Designing a minibinder for a phosphodiester glycosidase domain

An exposed stretch of β-sheet poses two chemical problems at once: a partner must satisfy backbone hydrogen bonds while fitting its side chains to an uneven surface. The site considered here, on the phosphodiester glycosidase domain-containing protein from an Acidimicrobiales bacterium, consists of largely nonpolar strands bordered by loops and helices.

Target sequence: MKATLYSGSYIPGYGPWQNSAPIQGSATNTLVAAFNAGFRMQDAEGGYYNEGREVIPLRNGGASFVIYSNGTVNIGSWNSEVSMKPNVVSVRQNLVLLVDNGKPAADLHSNDTSIWGATVGGTAYVWRSGVGVTANGALLYVAGPGLSITSLANLLIRAGAVRAMEFDINSDWVNYSVYTPSTPNGVASPSNGSLLLSGMAGGTSRYFQTWWTRDFITMSAR

Starting minibinder, 65 residues: MRRLYEETDDNGNRAELLDRRFGNDPDRFLFVVRKDGAIAVEMLDEDQFRSLLSDPRSFFRRFFR

Predicted starting complex, target first:
């Protein structure tokens, strides 16, 4: 599968972008899945690079979702496991690593919302999402309701993450949609989509909306 | 999209391997749903998929331990 970062008119802003909501045209021929990215950029404590444009400065030590020109992904701390290279096409930062060397990050304690994001009502247990890479380079997405940052990290580790980072949190933002056309040459659409969990907000049409203003990740067939 | 593998254990944890075989470009992923409402999904390339299919139960056990 190939990853693509779609950029939004609000997150990161700085439009226009070639890839932004709505998902349309030839992109629907190969779309397998679409899912949320990280926080609003003012909350992400990190930078944004896409389509040859560094619109928000990349931070050293920031947890980085990196897409290469061949559509593969790596996750790491910026200028440690991952860095700017000629084949980097996207970098989306969010906070610091949640998992490193297959273990919880050193700062993973007390479910501290000042480190891992503000929650609705200030509770430790909310909708969370995270992404990771396995030892053989597979991309992981983990999400659920009522997760602490510690339980999210532990789920990513159990799923085989050697490095992982938090993506968006709270009930409005966590969405992973899978598209299953019923015919061999059918296209992805909201009508043939399924949410990975029924409690995810926005439905299967979220990333097909012209008014969607946030970044997201697509996974496509080659 | 085709479901090439599925398993549910006694705790209600589920794994599926999905393949877009009806297209010309095969794509594969595995996801794990736990009974506590959390989900994990693994997004695979061809070589990762072939490795998974050679011993899917061994791979699956790592998610449930």
């Amino acid at each position: 599968m190939k990853a693509t970062l779609y950029s939004g008119s609000y997150i990161p802003g700085y439009g226009p972008w070639q890839n932004s909501a709505p998902i349309q045209g030839s992109a629907t021929n190969t779309l397998v899945a679409a899912f949320n990215a990280g926080f609003r950029m003012q909350d992400a404590e990190g930078g944004y690079y896409n389509e040859g444009r560094e619109v928000i400065p990349l931070r050293n030590g920031g947890a980085s979702f990196v897409i290469y020109s061949n559509g593969t992904v790596n996750i790491g701390s910026w200028n440690s496991e991952v860095s700017m290279k000629p084949n980097v096409v996207s970098v989306r930062q969010n906070l610091v690593l949640l998992v490193d060397n297959g273990k919880p990050a050193a700062d993973l304690h007390s479910n501290d919302t000042s480190i891992w994001g503000a929650t609705v009502g200030g509770t430790a247990y909310v909708w969370r999402s995270g992404v990771g890479v396995t030892a053989n380079g597979a991309l992981l997405y983990v999400a659920g309701p009522g997760l602490s940052i510690t339980s999210l990290a532990n789920l990513l580790i159990r799923a085989g993450a050697v490095r992982a980072m938090e993506f968006d949190i709270n009930s409005d933002w966590v969405n992973y949609s899978v598209y299953t056309p019923s015919t061999p040459n059918g296209v992805a659409s909201p009508s043939n989509g399924s949410l990975l969990l029924s409690g995810m907000a926005g439905g299967t049409s979220r990333y097909f909306q012209t008014w969607w203003t946030r970044d997201f990740i697509t996974m496509s067939a080659r | 999209m085709r479901r090439l593998y599925e398993e549910t254990d006694d705790n209600g944890n589920r794994a599926e391997l999905l393949d877009r075989r009806f297209g010309n470009d095969p794509d594969r992923f595995l996801f794990v749903v736990r009974k506590d409402g959390a989900i994990a999904v693994e997004m695979l390339d061809e070589d990762q998929f072939r490795s998974l299919l050679s011993d899917p139960r061994s791979f699956f056990r790592r998610f449930f331990r």

Every structure here is computed, and every verdict on binding comes from a prediction about the interface rather than a measurement.

At the start, Ile39, Val41 and Met43 on the binder's fourth strand form backbone hydrogen bonds with target Ala143, Tyr141 and Leu139, respectively. Each round makes substitutions in the best binder so far, called the parent, and is judged against it. The parent changes only where stated.

1. Q: Binder loop residue Arg20 rests against target Val32. What does Arg20Glu do?
A: Predicted affinity is essentially unchanged, and the parent stays. Glu20 still meets target Val32, suggesting that this contact does not depend on a positive charge.

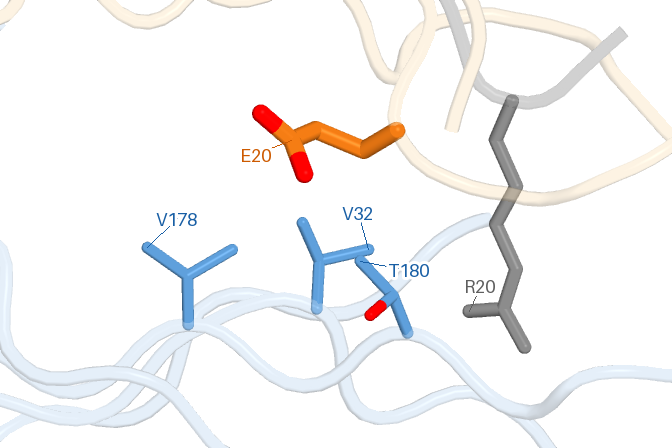
Arg20Glu near target Val32, Val178 and Thr180, with the parent overlaid on the new pose, the old side chain gray, the new one orange and target residues blue. Only one of the repeated predictions is pictured each time, with dashes for its possible hydrogen bonds; the text follows the consensus of the predictions, so the two can differ.

2. Q: Gln48, in the binder's first helix, hydrogen-bonds to the backbone of target Asn136 and Gly137 and touches Ala138. How does Gln48Tyr fare?
A: It is predicted to weaken binding. No reliable bound arrangement emerges, but a bulky ring plausibly cannot reproduce the hydrogen bonds of the glutamine amide.

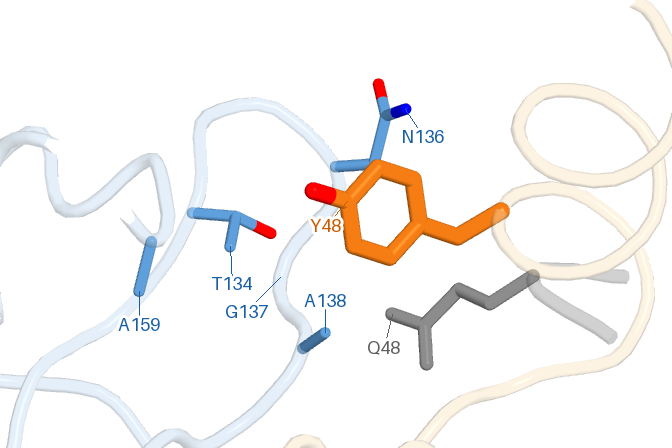
Gln48Tyr beside target Thr134, Asn136, Gly137, Ala138 and Ala159.

3. Q: Binder strand residue Ile39 contacts target Ala143, Leu196 and Leu197, while binder Gln48 bonds to target Asn136 and Gly137. What follows from Ile39Trp with Gln48Phe?
A: Predicted affinity is lower, and the binder's placement is uncertain. Phenylalanine lacks the amide and tryptophan may crowd the paired strands, though their effects cannot be separated.

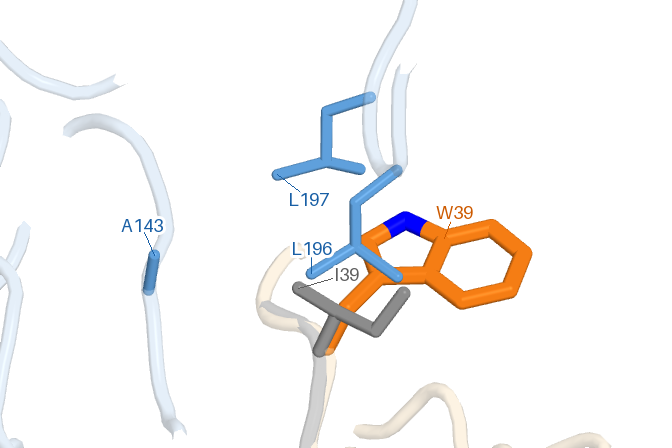
Ile39Trp with target Ala143, Leu196 and Leu197.

4. Q: Binder loop residue Asp45 only grazes target Met1, and binder Gln48 reaches the target backbone as before. What about Asp45Leu with Gln48Asn?
A: The pair is predicted to weaken binding and gives no dependable model of the complex. Asparagine keeps the amide but may be too short to place it. Leu45 could also contribute.

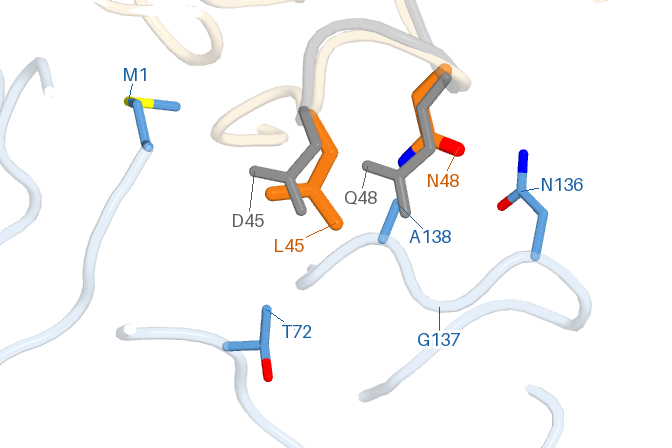
Gln48Asn and Asp45Leu, overlaid on the parent's pose, with target Met1, Thr72, Asn136, Gly137 and Ala138.

5. Q: Phe22, in a binder loop, has no consistent contact with the target. Does Phe22Tyr matter?
A: Predicted affinity is higher, and this variant becomes the parent. Tyr22 lies against target Thr183 and Pro184. A ring with a polar tip may suit this loop surface, although no hydrogen bond from the hydroxyl is evident.

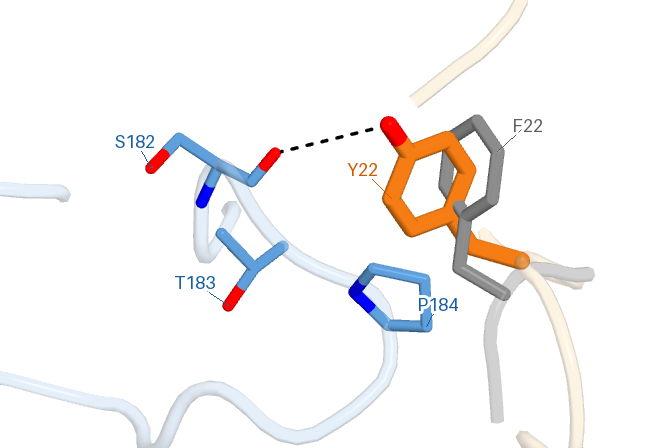
Phe22Tyr beside target Ser182, Thr183 and Pro184.

6. Q: Arg34, on the binder's third strand, has no persistent target contact. Phe63, in its second helix, touches target Arg158 and Ala159 and makes a backbone hydrogen bond to Arg158. What do Arg34Phe and Phe63Val do together?
A: They are predicted to strengthen binding, and both are carried forward. Phe34 meets target Leu155 and Arg158, while Val63 keeps the hydrogen bond but gives up the packing. Binder Arg34 lies near target Arg158 in the starting design, so exchanging a like charge for nonpolar contact may help. This round alone cannot divide the credit.

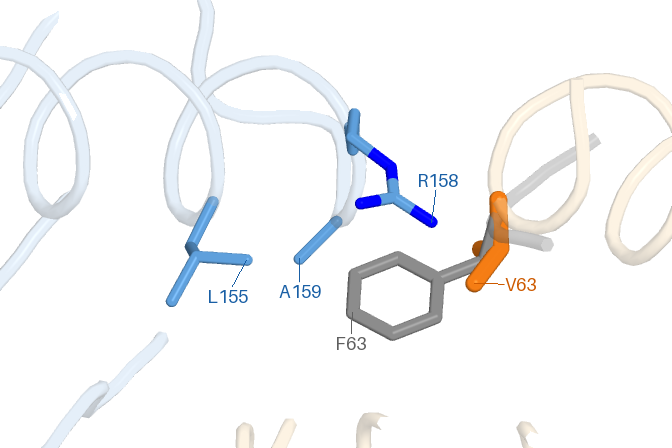
Phe63Val with target Leu155, Arg158 and Ala159.

7. Q: Binder Phe34 now contacts target Leu155 and Arg158, and binder Val63 bonds to that arginine through its backbone. What is the effect of Phe34Arg with Val63Thr?
A: The result is lower predicted affinity. Arg34 hydrogen-bonds to the backbone of target Leu196 instead, and Thr63 only skims target Arg158 and Ala159. Both substitutions seem to loosen the hold on that target helix.

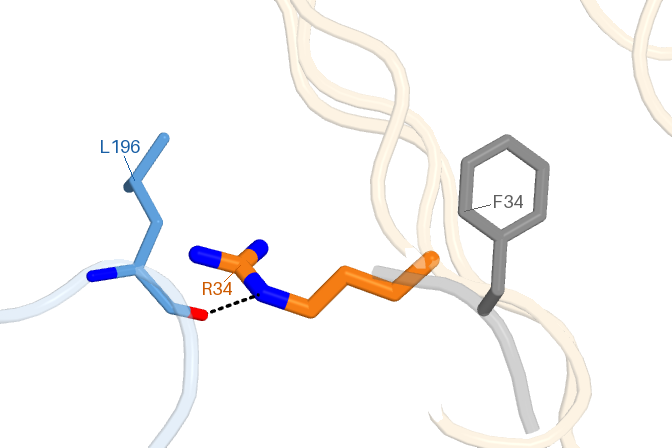
Phe34Arg near target Leu196, with the parent overlaid on the new pose.

8. Q: Binder Ile39 pairs with target Ala143 and nestles against Leu196 and Leu197. Phe59, in the binder's second helix, brushes target Ala159. How do Ile39Leu and Phe59Leu fare?
A: Predicted affinity is far lower, and the binder cannot be placed with confidence. Isoleucine's β-branched shape may support the strand, or Phe59 may brace the binder's fold. Neither possibility is tested alone.

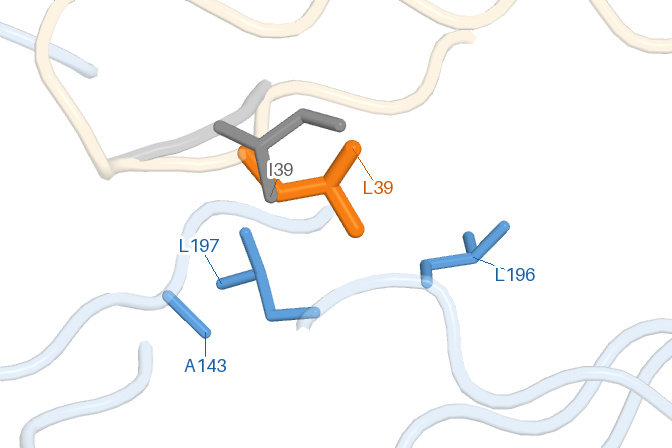
Ile39Leu with target Ala143, Leu196 and Leu197.

9. Q: Binder strand residue Val41 pairs with the backbone of target Tyr141 and touches Leu196. What does Val41Leu do?
A: In this parent, it is predicted to weaken binding. Leu41 keeps those contacts and adds target Tyr176, but binder Met43 loses contact with target Phe35 and Leu140. The extra bulk may unsettle neighboring packing in this version of the strand.

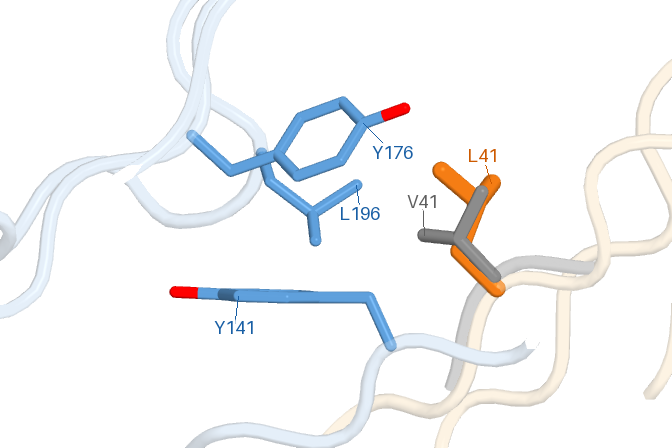
Val41Leu among target Tyr141, Tyr176 and Leu196.

10. Q: Glu42, on the same binder strand, makes only glancing contact with target Thr134, Ala138, Leu139, Leu140 and Ala159. What comes of Glu42Met?
A: Predicted affinity is higher, so Met42 joins the parent. It settles against target Thr134, Ala138 and Leu140, although binder Met43 loses target Phe35. A flexible, uncharged side chain probably suits this mostly nonpolar patch better than a carboxylate, which is costly to strip of water.

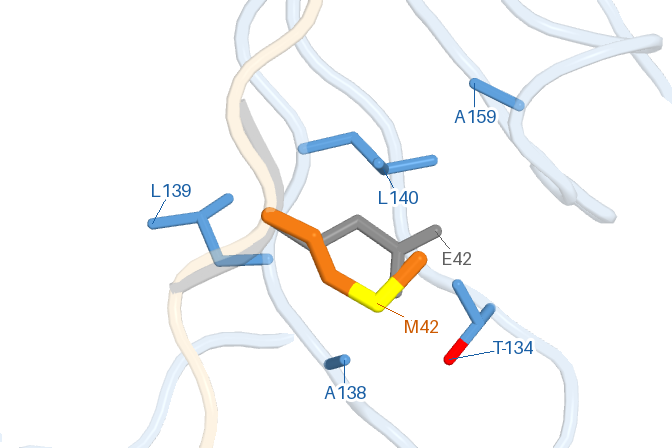
Glu42Met with target Thr134, Ala138, Leu139, Leu140 and Ala159.

11. Q: Binder Phe34 still lies against target Leu155 and Arg158. What happens with Phe34Arg alone?
A: The substitution is predicted to weaken binding, despite added contacts elsewhere. Arg34 touches target Leu155 but no longer Arg158. This isolates a preference for phenylalanine over arginine, plausibly because a neutral ring avoids repelling the target's positive charge.

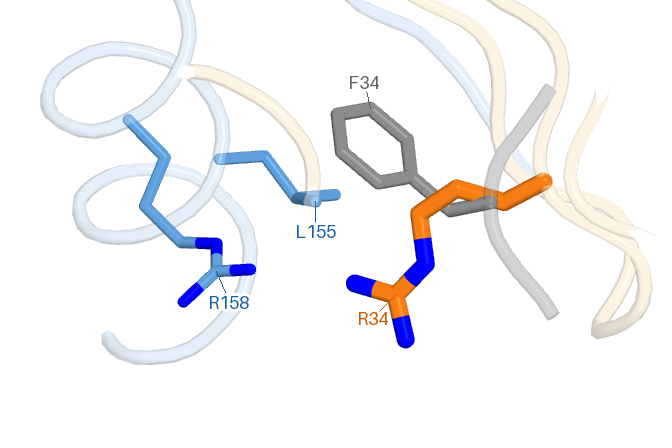
Phe34Arg beside target Leu155 and Arg158.

12. Q: Binder Val41, now next to Met42, pairs with target Tyr141 and contacts Leu196. What does Val41Leu do here?
A: This time predicted affinity is higher, and Leu41 is kept. It again adds target Tyr176, while binder Phe31 loses target Leu196 and binder Met43 loses target Leu140. Only Glu42Met distinguishes this parent from that of round 9, so leucine's value depends on its neighbor. Perhaps Met42, by covering target Leu140 itself, makes the adjustment affordable.

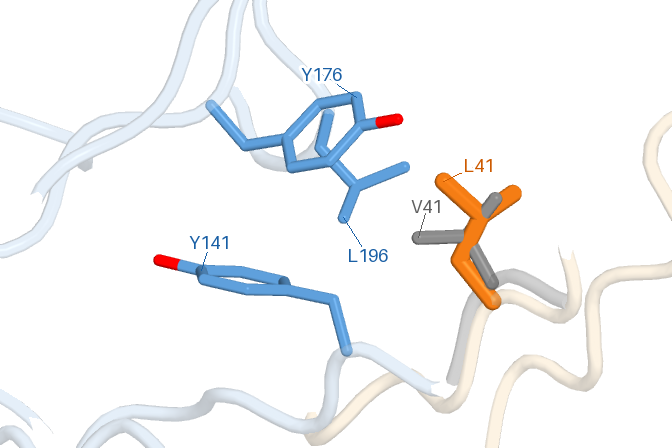
Val41Leu with target Tyr141, Tyr176 and Leu196.

13. Q: Leu44, farther along the binder strand, has only faint contact with target Met1 and Ala138. How does Leu44Asn fare?
A: It is predicted to weaken binding greatly. Asn44 touches target Met1 and hydrogen-bonds to its backbone, but the binder shifts. Binder Ile39 loses its pairing with target Ala143 and its contact with Leu196, and binder Phe34 parts from target Arg158. Leucine may help hold the strand in position despite its slight direct contact.

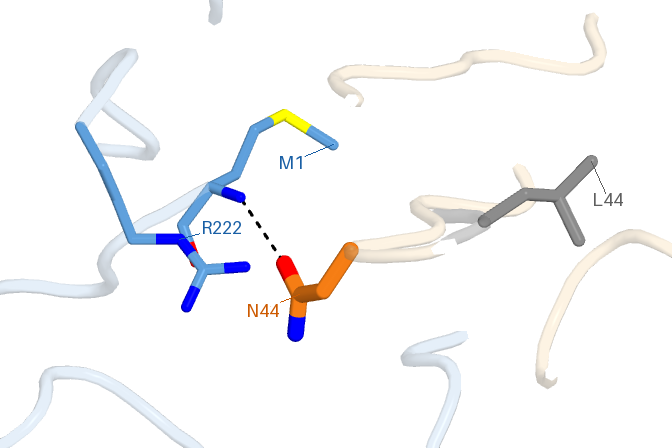
Leu44Asn near target Met1 and Arg222, with the parent overlaid on the new pose.

14. Q: Binder Arg20 touches target Val32 and Thr180 and bonds to the backbone of Tyr179. Phe64, in the binder's second helix, grazes target Arg158. What follows from Arg20Lys with Phe64Ile?
A: Together they are predicted to strengthen binding, and both enter the parent. Lys20 moves to target Ala221, while Ile64 remains marginal. Elsewhere, binder Met1, Asp27 and Ile39 gain contacts with target Val178, Met1 and Ala143, respectively, and binder Phe34 loses target Arg158. The benefit may come from this wider resettling.

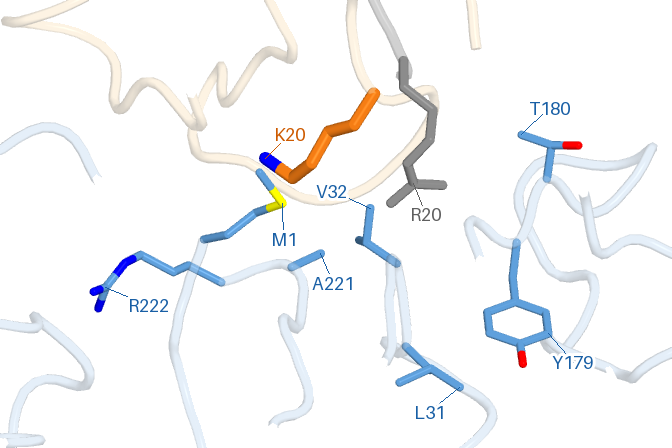
Arg20Lys with target Met1, Leu31, Val32, Tyr179, Thr180, Ala221 and Arg222.

15. Q: Arg28, on the binder's third strand, brushes target Met1. Binder Val63 bonds to target Arg158 and touches Ala159. What do Arg28Tyr and Val63Phe do?
A: Predicted affinity is much lower. Tyr28 finds no lasting partner, Phe63 keeps target Ala159 without the hydrogen bond, and binder Arg62 also loses its bond to target Arg158. The larger ring at position 63 may disturb how the helix sits.

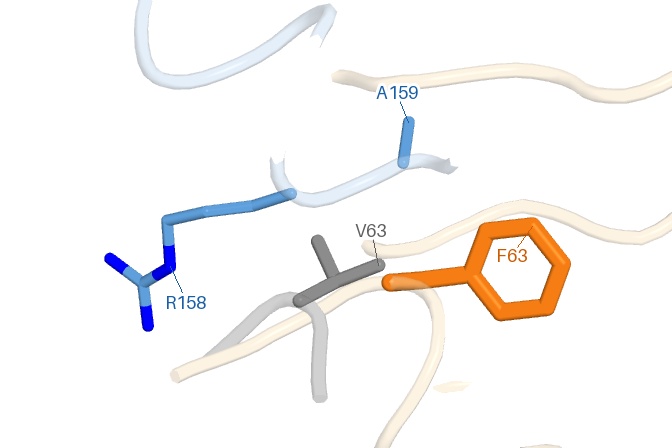
Val63Phe beside target Arg158 and Ala159.

16. Q: With binder Val63 making those same contacts to target Arg158 and Ala159, what does Val63Phe do alone?
A: It is predicted to weaken binding. Phe63 touches target Leu155, Arg158 and Ala159 but forfeits the backbone hydrogen bond. Phenylalanine makes that bond in an earlier parent, so the poor fit probably depends on context. The larger drop in round 15 suggests that Arg28Tyr carries its own cost.

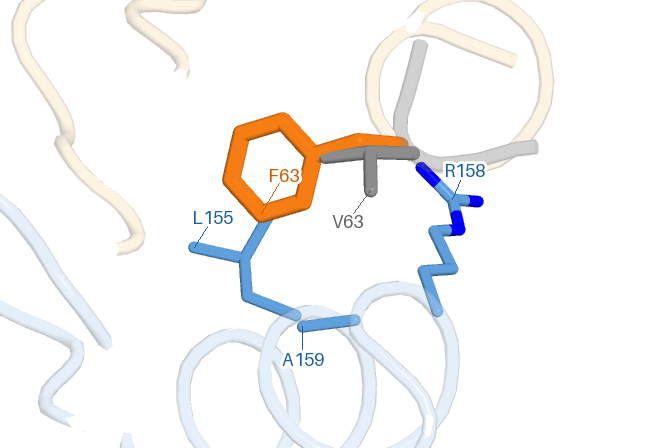
Val63Phe with target Leu155, Arg158 and Ala159.

17. Q: Binder Lys20 rests on target Ala221, and binder Val63 meets target Arg158 and Ala159. What about Lys20Arg with Val63Phe?
A: Predicted affinity is far lower. Arg20 contacts target Val32 and Val178 and bonds to the backbone of Tyr179, while Phe63 again lacks its hydrogen bond. Comparison with round 16 favors lysine at position 20 in this setting, though the contacts do not explain why.

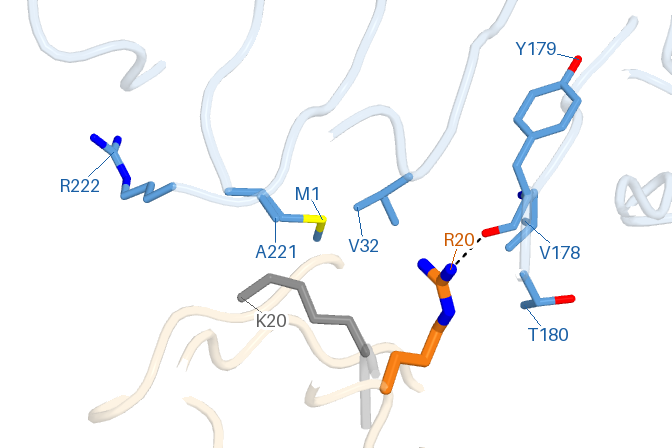
Lys20Arg with target Met1, Val32, Val178, Tyr179, Thr180, Ala221 and Arg222.

18. Q: Binder strand residue Met43 sits among target Met1, Leu139, Tyr176 and Met219, pairing with the backbone of Leu139. What does Met43Trp do?
A: It is predicted to weaken binding sharply. Trp43 keeps the pairing, reaches target Val32 and Ala33 and hydrogen-bonds to Tyr176, but no longer packs against Leu139 or Tyr176. Binder Met1 and Lys20 also lose contacts. The rigid indole probably fits this pocket less well than flexible methionine.

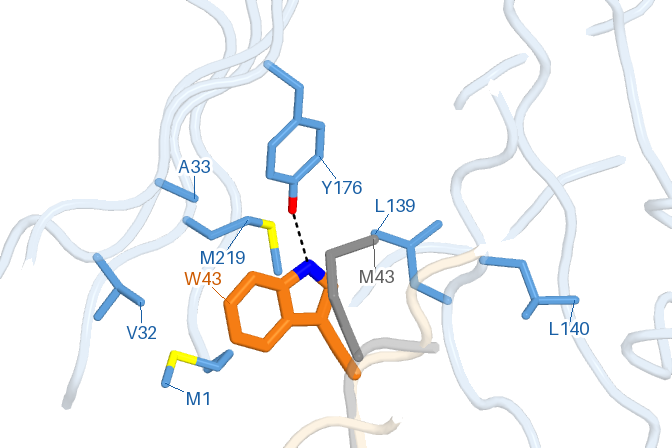
Met43Trp among target Met1, Val32, Ala33, Leu139, Leu140, Tyr176 and Met219.

The best design overall is the parent established in round 14, carrying Arg20Lys, Phe22Tyr, Arg34Phe, Val41Leu, Glu42Met, Phe63Val and Phe64Ile. Its interface is modelled with confidence, and its predicted affinity is far higher than that of the starting design.

Final sequence: MRRLYEETDDNGNRAELLDKRYGNDPDRFLFVVFKDGAIALMMLDEDQFRSLLSDPRSFFRRVIR

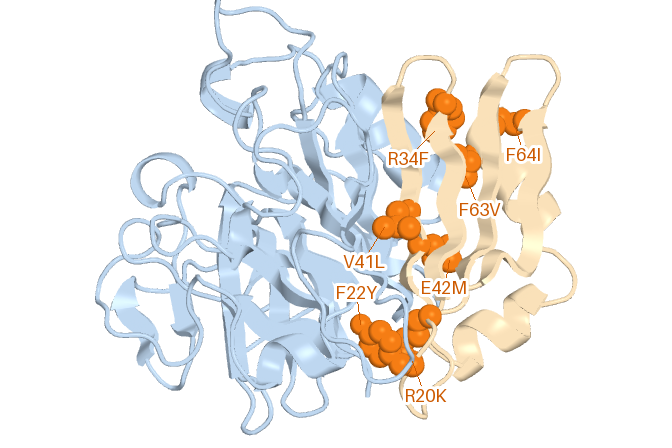
The whole final complex, with the target pale blue, the binder pale orange and side chains that differ from the start as orange spheres.

For this target, the predictions favor a binder strand that pairs with target Leu139, Tyr141 and Ala143 and carries medium-sized nonpolar side chains. Binder Ile39 covers target Leu196 and Leu197, binder Met42 covers target Ala138 and Leu140, and binder Met43 fills the pocket by target Tyr176 and Met219. Leucine at binder position 41 is favored beside Met42, but not beside Glu42.

Around that strand, the predictions favor keeping the amide of binder Gln48 against the backbone of target Asn136 and Gly137. Toward the target helix bearing Leu155, Arg158 and Ala159, they prefer a neutral ring at binder position 34 and compact valine at 63. In the binder's loop, they favor tyrosine at 22 and probably lysine at 20. The separate value of Ile64 is unknown.

The predictions argue against arginine at binder position 34, tryptophan at 43, asparagine at 44 and aromatic rings at 48 or 63. They also caution against trading well-fitted nonpolar packing or strand pairing for an extra hydrogen bond.